The target was a phage protein.

Target sequence: MAYSYEVVRPFVDAEDNKPYEVGDIYPTDITDERITQLLHADNRYNKQYIKLVVDSKNTKAELIEIAHKHGIEVSENDTKADILDTLEG

Starting antibody Fv, with each chain numbered sequentially: VH: QVQLVQSGAEVKKPGASVKVSCKASGYTTDDVDDHWVRQAPGQGLEWMGYILHRLGIIEYNQKFKDRVTMTRDTSTSTVYMELSSLRSEDTAVYYCARYDTKDPSRSYWGQGTLVTVSS VL: DVVMTQSPLSLPVTLGQPASISCRSSQSLLDSKGETSLHWFQQRPGQSPRRLIYKVSNRSSGVPDRFSGSGSGTDFTLKISRVEAEDVGVYYCSQDLEIPVTFGGGTKVEIK

In silico complex, binder last:
């Protein structure tokens, strides 16, 4: 299962005091709470700080697992290309 | 009762750095946002950046991005703002402000820290 | 940056009379949740600012009901129904929809 996070809004991570610029790679070994805080705009500021990056080297089954981990709805009936578009979306 | 107590006034030469502390007393929680705002003599308010404690993120006003550093020490309920490469136009009163994110009717401001930059 | 423009810059008032302060933003302050990110601050002489009104019309804790806020989109008003001596100071509008957070230039309220 291969994915990464790319920074889309500049911030300093108060956990380690590390600055992140747009285009930087953010670590993948993070909690589900941290994913919710940074990936989804479901925070009190309505802002997204990182985006999910995936590619076609993943199998369809792996892409579905990635979607599930990140709380993104996809269907087994979707094509691999459709799932890729949804995850990058 | 929550109070924000800031470190004392500072006199600095151009090119130096200053670090201002802001300690919260009373109850403390991660459901707050801390802002740093400065006010030059006789002038209005200028936002420098904030710490969003629940999200664990810091954002700066781009004007200061290369010169400002904000940090927190949760064990002492203290936040810091450091401004480097000081210039005469950085002379101002520097305020910390805390906004309660669960009860927005509650907000608190420190007493201010005068930083004077003169040759 | 979102520019916040206040008027008047100076507002001499008679005790007991109403006061009205205008604030205009260079863009809409309405967020994706339907709330408006416009706030008012009061700075009494020699004191730190305090947030008086948040999200257009909500009074902060301990703020008297003679203070009211209104407006939408880009045009906002702070009203004091009957000015008291303790209301002397500088009033600032502010937006925090966009980074950097920005303030208006201030309105100085004084008793004439």
């Amino acid at each position: 299962m291969a994915y990464s996070y790319e920074v889309v809004r500049p911030f300093v991570d108060a956990e380690d005091n590390k600055p992140y610029e747009v285009g930087d790679i953010y670590p993948t070994d993070i909690t589900d709470e941290r994913i919710t805080q940074l990936l989804h705009a479901d925070n009190r500021y309505n802002k997204q700080y990182i985006k999910l990056v995936v590619d076609s080297k993943n199998t369809k089954a792996e892409l579905i697992e990635i979607a599930h981990k990140h709380g993104i709805e996809v269907s087994e009936n979707d094509t691999k290309a459709d799932i890729l578009d949804t995850l990058e979306g | 009762q929550v109070q924000l107590v800031q470190s004392g006034a500072e006199v600095k030469k151009p090119g130096a750095s200053v670090k201002v502390s802001c300690k919260a007393s009373g109850y403390t929680t991660d459901d707050v946002d801390d802002h740093w705002v400065r006010q030059a003599p006789g002038q209005g308010l200028e936002w420098m950046g904030y710490i969003l404690h629940r999200l664990g993120i810091i954002e700066y006003n781009q004007k200061f991005k290369d010169r400002v550093t904000m940090t927190r020490d949760t064990s002492t309920s203290t936040v810091y703002m450091e401004l480097s490469s000081l210039r005469s136009e950085d002379t101002a009163v520097y305020y910390c402000a805390r906004y309660d994110t669960k009860d927005p009717s509650r907000s608190y401001w420190g007493q201010g820290t005068l930083v004077t930059v003169s040759s | 940056d979102v520019v916040m423009t206040q008027s008047p810059l100076s507002l001499p008032v008679t005790l007991g009379q109403p006061a009205s302060i205008s604030c205009r933003s260079s863009q809409s302050l309405l967020d994706s949740k339907g709330e408006t990110s416009l706030h008012w601050f009061q700075q009494r002489p020699g004191q730190s600012p305090r947030r008086l009104i948040y999200k257009v019309s909500n009074r902060s804790s301990g703020v008297p009901d003679r203070f009211s806020g209104s407006g939408s989109g880009t045009d906002f008003t702070l009203k004091i129904s009957r000015v008291e001596a303790e209301d002397v100071g500088v009033y600032y509008c502010s937006q925090d929809l966009e980074i950097p957070v920005t303030f208006g230039g201030g309105t100085k309220v004084e008793i004439k």

All structures and outcomes below were predicted, not measured, and real binding may differ.

## Candidate 1

Heavy Thr101, which rested against target Arg44 from CDR-H3, was mutated to Tyr. Predicted binding was essentially unchanged, and the starting design remained the template, the best design so far. The ring met the same arginine, so its extra bulk apparently added little.

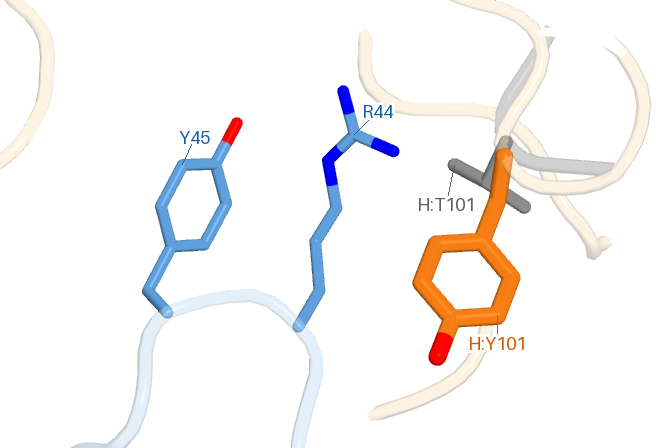
Heavy Thr101 (gray) to Tyr (orange), with target Arg44 and Tyr45 in blue. Each close-up shows one of several predicted models, with close polar atoms joined by dashes; the text follows the consensus of the predictions, so the two can differ.

## Candidate 2

Heavy Leu55 and Gly56 in CDR-H2 both became Pro, and light Ile99 in CDR-L3 became Val. Leu55 had touched target Gln37, Asn43 and Tyr45, and Ile99 had grazed Arg9. Both heavy backbones had hydrogen-bonded to target Arg34, and that of Gly56 also to Ala14.

The candidate scored below the template. Pro56 added packing, but Pro55 lost target Tyr45 and the Arg34 bond. Adjacent prolines may have constrained the loop too much.

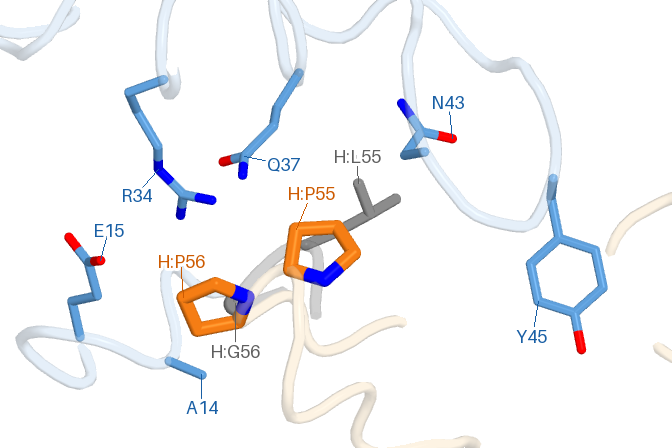
Heavy Leu55 and Gly56 to Pro, near target Ala14, Arg34 and Tyr45.

## Candidate 3

Heavy Thr101, beside target Arg44, was shortened to Ser. The result was about level with the template. Ser101 kept that contact and hydrogen-bonded to target Tyr45. Heavy Asp31 gained a salt bridge to Arg44, perhaps offset by the approach of positively charged heavy Arg54.

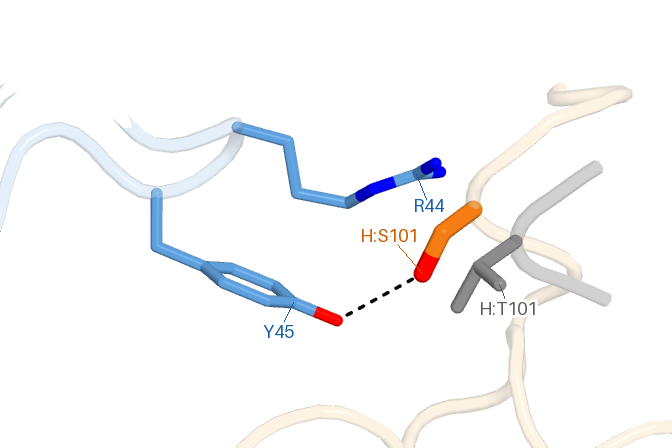
Heavy Thr101 to Ser, with target Arg44 and Tyr45.

## Candidate 4

Heavy Leu55, lying against target Gln37, Asn43 and Tyr45, became Ser. This candidate was predicted to bind more tightly and became the template.

Ser55 kept only Gln37 and its backbone bond to target Arg34, but heavy Asp33 and Leu52 now packed against target Arg44, and heavy Ile57 against Leu38. A smaller residue may have let its neighbors settle closer, outweighing a lost hydrogen bond from Asp33 to target Tyr45.

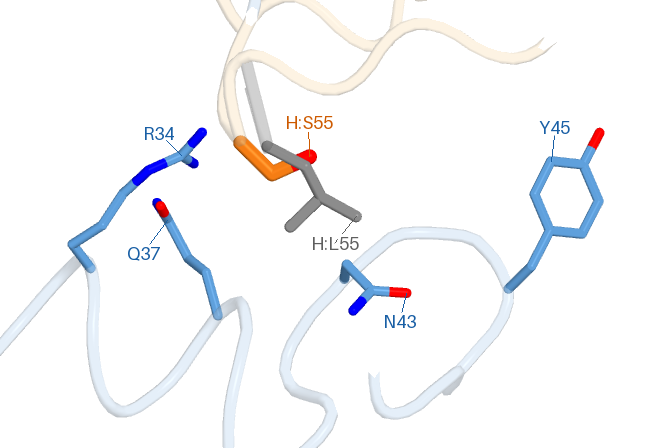
Heavy Leu55 to Ser, among target Arg34, Gln37, Asn43 and Tyr45.

## Candidate 5

Heavy Gly56 to Ala and Ile58 to Thr were combined with light Leu97 to Trp. Gly56 had bonded to target Ala14 and Arg34, Ile58 had covered Val12 and Ala14, and Leu97 had brushed Lys47.

A large predicted loss followed. Ala56 added packing and Trp97 made a backbone bond to target Lys47, but Thr58 no longer reached Ala14, and light Glu98 lost its salt bridge to Lys47. Either polar threonine on a nonpolar patch or the bulky tryptophan could have been responsible.

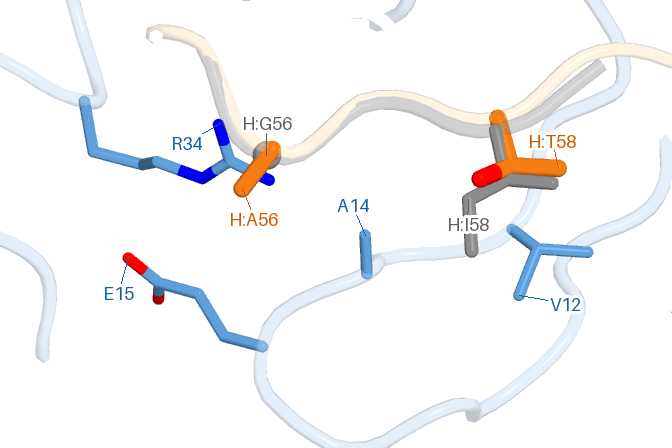
Heavy Gly56 to Ala and Ile58 to Thr, by target Val12, Ala14 and Glu15.

## Candidate 6

Heavy Arg54 to Val and Ser55 to Pro accompanied light Glu35 to Asp. Arg54 had skimmed target Gln37, Ser55 had met Arg34 and Gln37, and Glu35 had no stable partner.

Together they were predicted to weaken binding. Pro55 preserved serine's contacts, but heavy Leu52 left target Arg44, heavy Ile57 left Asn43, and light Asp96 lost a hydrogen bond to Tyr45, suggesting a broader shift in fit.

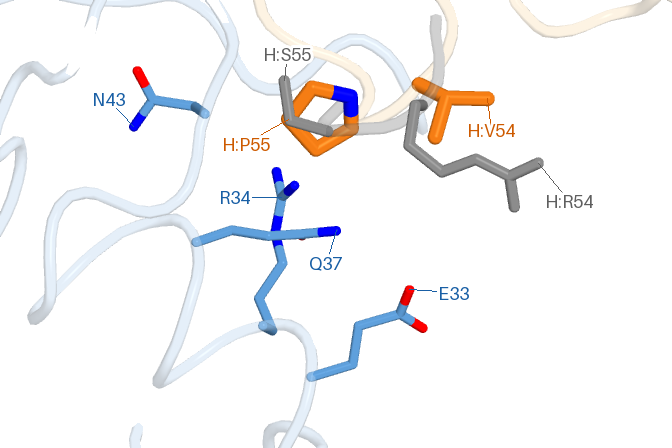
Heavy Arg54 to Val and Ser55 to Pro, near target Arg34 and Gln37.

## Candidate 7

Heavy Leu52 became Glu, Ser55 became Pro and Gly56 became Ser. Leu52 had leaned on target Arg44 and Tyr45, while the other two had engaged Ala14, Arg34 and Gln37 between them.

The prediction hardly moved. Glu52 traded target Tyr45 for a hydrogen bond to the Arg44 backbone, Pro55 reached Asn43, and Ser56 packed against Ala14 and Glu15. Gains and losses may have cancelled.

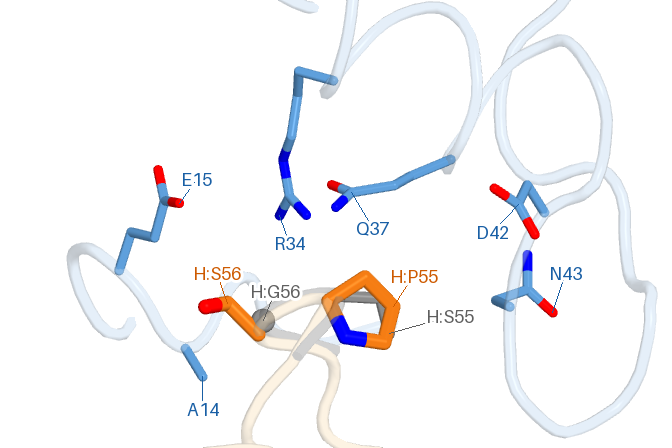
Heavy Ser55 to Pro and Gly56 to Ser, with target Ala14, Glu15 and Asn43.

## Candidate 8

Heavy Gly56, bonded through its backbone to target Ala14 and Arg34, became Ala, and heavy Thr101, against target Arg44, became Tyr. The pair gave a predicted gain and was carried forward.

Ala56 kept both bonds while adding contact with target Ala14 and Glu15, and heavy Glu59 gained packing against Arg9. Since Tyr101 had been neutral alone, the new methyl group was the likelier cause, although it was not tested separately.

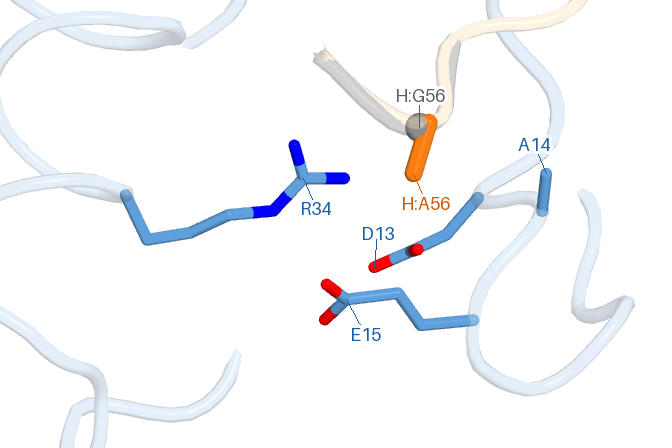
Heavy Gly56 to Ala, beside target Ala14, Glu15 and Arg34.

## Candidate 9

Heavy Tyr50 to His and Tyr101 to Trp replaced rings touching target Tyr45 and Arg44, respectively. The candidate roughly tied with the template. Both contacts survived and Trp101 also reached target Asn43, perhaps balancing the loss of the salt bridge between heavy Glu59 and target Arg9.

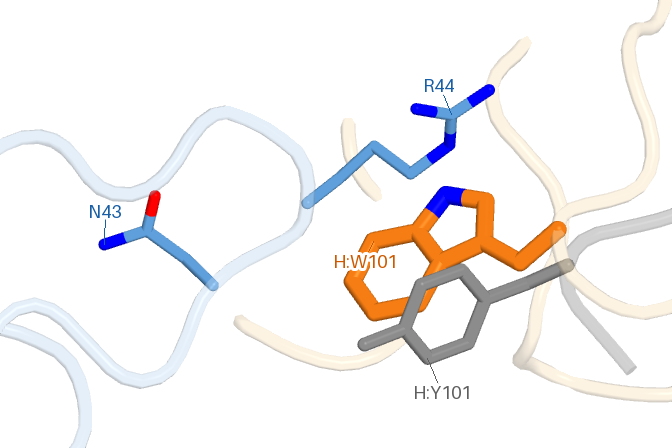
Heavy Tyr101 to Trp, with target Asn43 and Arg44.

## Candidate 10

Heavy Ala56, against target Ala14 and Glu15, became Ser, and heavy Ile58, over Val12 and Ala14, became Val. Predicted binding held steady. Ser56 added a hydrogen bond to target Glu15, while Val58 kept Val12 but lost Ala14. A shorter nonpolar side chain seemed tolerable in this pairing.

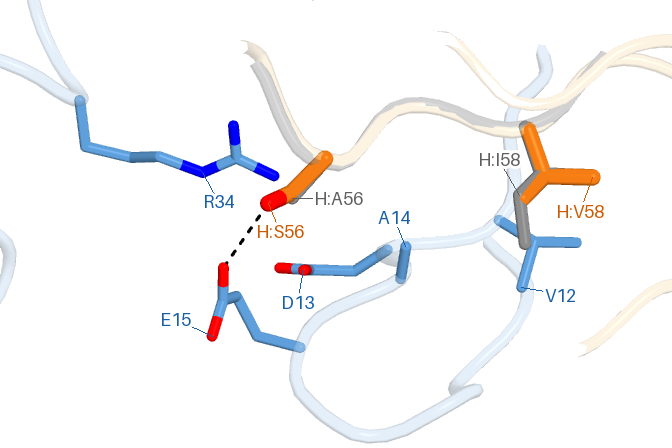
Heavy Ala56 to Ser and Ile58 to Val, near target Val12, Ala14 and Glu15.

## Candidate 11

Heavy Asp30 to Thr in CDR-H1 came with light Ser37 to Leu in CDR-L1 and light Ile99 to Val. Only Ile99 had touched the target, faintly, at Arg9.

This candidate scored above the template and replaced it. None of the three gained a contact, so the interface did not explain the improvement, and no single mutation could be credited.

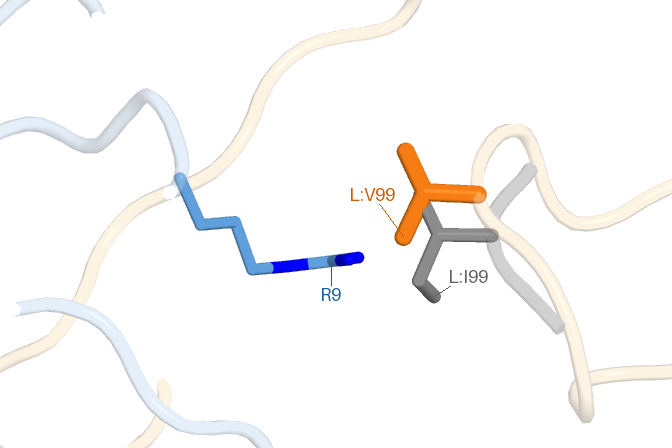
Light Ile99 to Val, near target Arg9.

## Candidate 12

Heavy His53, which lacked a lasting target contact, became Asn, and heavy Tyr101, against target Arg44, reverted to Thr. The model showed no real preference. Asn53 stayed unengaged and Thr101 still met the arginine, consistent with the neutral result.

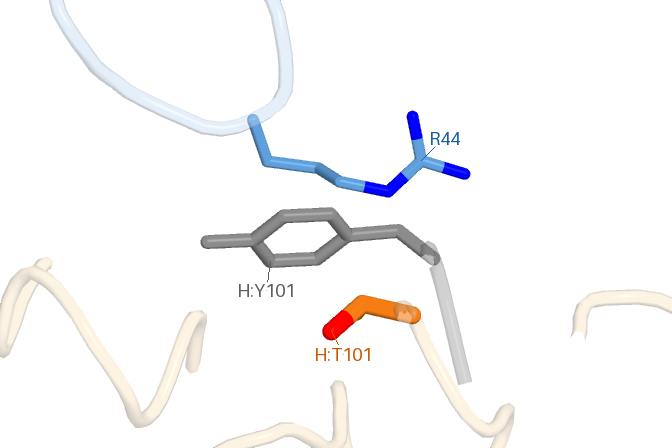
Heavy Tyr101 to Thr, beside target Arg44.

## Candidate 13

Heavy Ser55 and Ala56 both became Pro, alongside heavy Tyr101 to Thr. The first two had contacted target Ala14, Glu15, Arg34 and Gln37, and the tyrosine Arg44.

By the model, this candidate was far less likely to bind. Although Thr101 gained a hydrogen bond to target Arg44, Pro55 lost its backbone bond to Arg34, as in candidate 2. Pro55 had kept that bond beside Gly or Ser, which implicated the second proline.

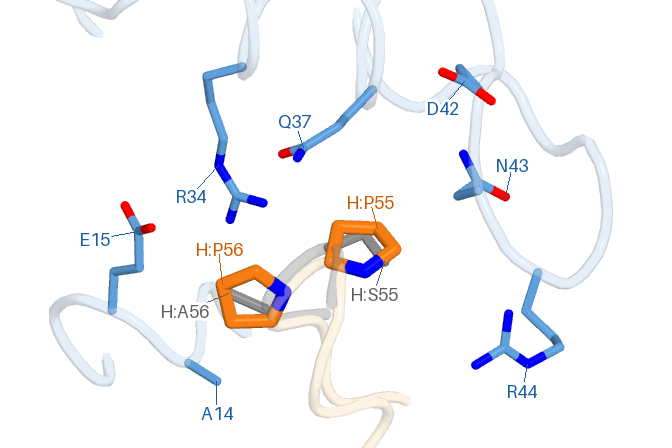
Heavy Ser55 and Ala56 to Pro, among target Ala14, Arg34 and Gln37.

## Candidate 14

Heavy Tyr101, resting on target Arg44, was changed to Thr alone. There was no appreciable predicted gain or loss, and the template kept Tyr. Threonine held the same contact, suggesting that a ring was unnecessary there.

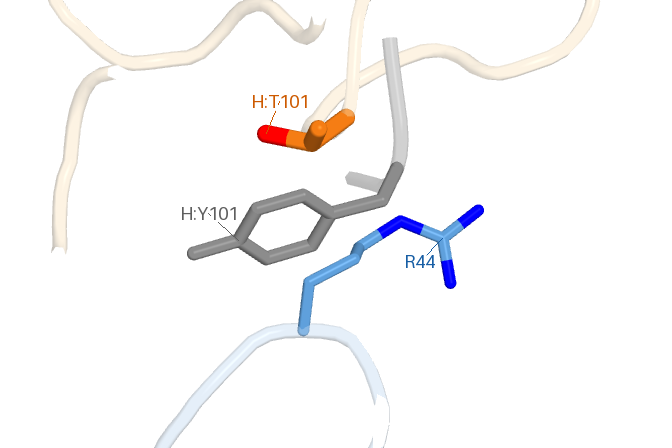
Heavy Tyr101 to Thr, with target Arg44.

## Candidate 15

Heavy Tyr50 became Trp, Ile57 became Val and Glu59 became Tyr. Tyr50 had touched target Tyr45, and Ile57 had spanned Leu38, Asn43 and Tyr49. Glu59 had formed a salt bridge with target Arg9 and a hydrogen bond with Tyr49.

Binding was predicted to weaken sharply. Trp50 kept its partner, but Tyr59 lost both polar interactions, and Val57 touched only target Phe11 and Tyr49. Removing the carboxylate was a plausible cause, though the altered packing may have contributed.

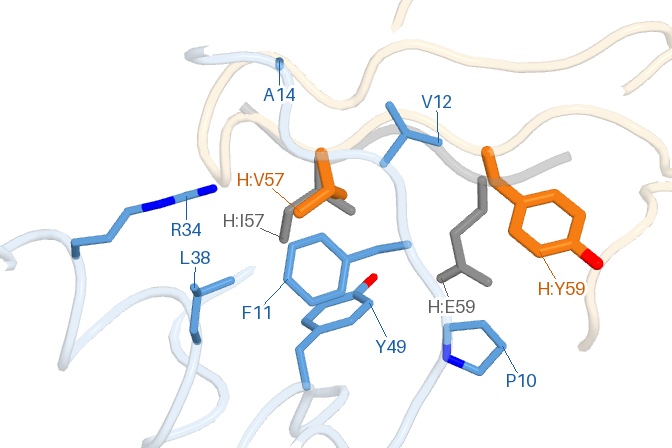
Heavy Ile57 to Val and Glu59 to Tyr, by target Phe11, Leu38 and Tyr49.

## Candidate 16

Heavy Ile58, covering target Val12 and Ala14, was trimmed to Ala. The candidate was predicted to bind more weakly. The backbone hydrogen bond to Val12 remained, but both packing contacts vanished, indicating that nonpolar bulk probably mattered here.

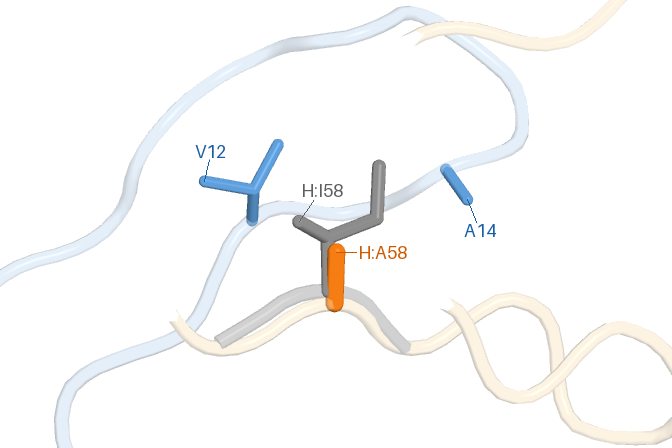
Heavy Ile58 to Ala, with target Val12 and Ala14.

## Candidate 17

Heavy Asp33 to Asn, in CDR-H1, joined heavy Ser55 to Leu and Ala56 to His. Asp33 had formed a salt bridge with target Arg44, Ser55 had lain against Gln37, and Ala56 against Ala14 and Glu15.

The candidate scored far below the template. Neutral Asn33 lost the salt bridge, His56 lost packing against target Ala14, and Leu55 reversed an earlier favorable mutation. All three may have shared in the loss.

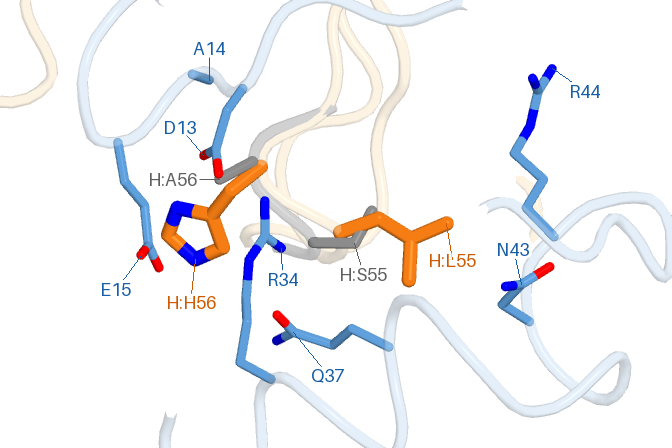
Heavy Ser55 to Leu and Ala56 to His, near target Ala14, Glu15 and Gln37.

## Candidate 18

Heavy Ile58, over target Val12 and Ala14, became Met. It scored about the same as the template, which was retained. Methionine preserved both contacts and the backbone bond, so nonpolar coverage seemed more important than exact shape.

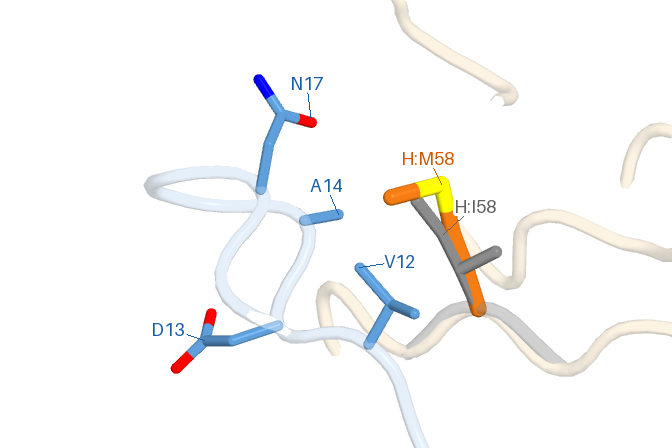
Heavy Ile58 to Met, beside target Val12 and Ala14.

## What the predictions favored

Candidate 11 was the best design and scored far above the start. It carried heavy Asp30 to Thr, Leu55 to Ser, Gly56 to Ala and Thr101 to Tyr, with light Ser37 to Leu and Ile99 to Val.

Final sequence: VH: QVQLVQSGAEVKKPGASVKVSCKASGYTTTDVDDHWVRQAPGQGLEWMGYILHRSAIIEYNQKFKDRVTMTRDTSTSTVYMELSSLRSEDTAVYYCARYDYKDPSRSYWGQGTLVTVSS VL: DVVMTQSPLSLPVTLGQPASISCRSSQSLLDSKGETLLHWFQQRPGQSPRRLIYKVSNRSSGVPDRFSGSGSGTDFTLKISRVEAEDVGVYYCSQDLEVPVTFGGGTKVEIK

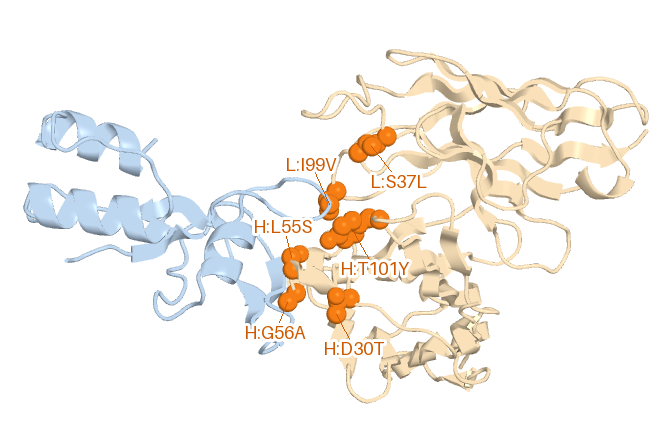
The final complex, with the target pale blue, the binder pale orange and mutated side chains as orange spheres.

CDR-H2 carried most of the modelled interface, with backbone hydrogen bonds to target Val12, Ala14, Arg34 and Gln37. The predictions favored small residues in this loop, Ser at heavy 55 and Ala or Ser at heavy 56, followed by nonpolar ones: Ile at heavy 57, and at heavy 58 a side chain such as Ile or Met, large enough to cover target Val12.

The best design also kept acidic heavy Asp33 and Glu59 opposite target Arg44 and Arg9, while light Lys33, Asp96 and Leu97 hydrogen-bonded to target Asn46, Tyr45 and Lys47, respectively. Heavy 101 accepted both small polar and aromatic residues.

The predictions argued against Ala at heavy 58 and, on evidence from combined mutations only, against paired prolines at heavy 55 and 56 or removal of the charge at heavy 33 or 59.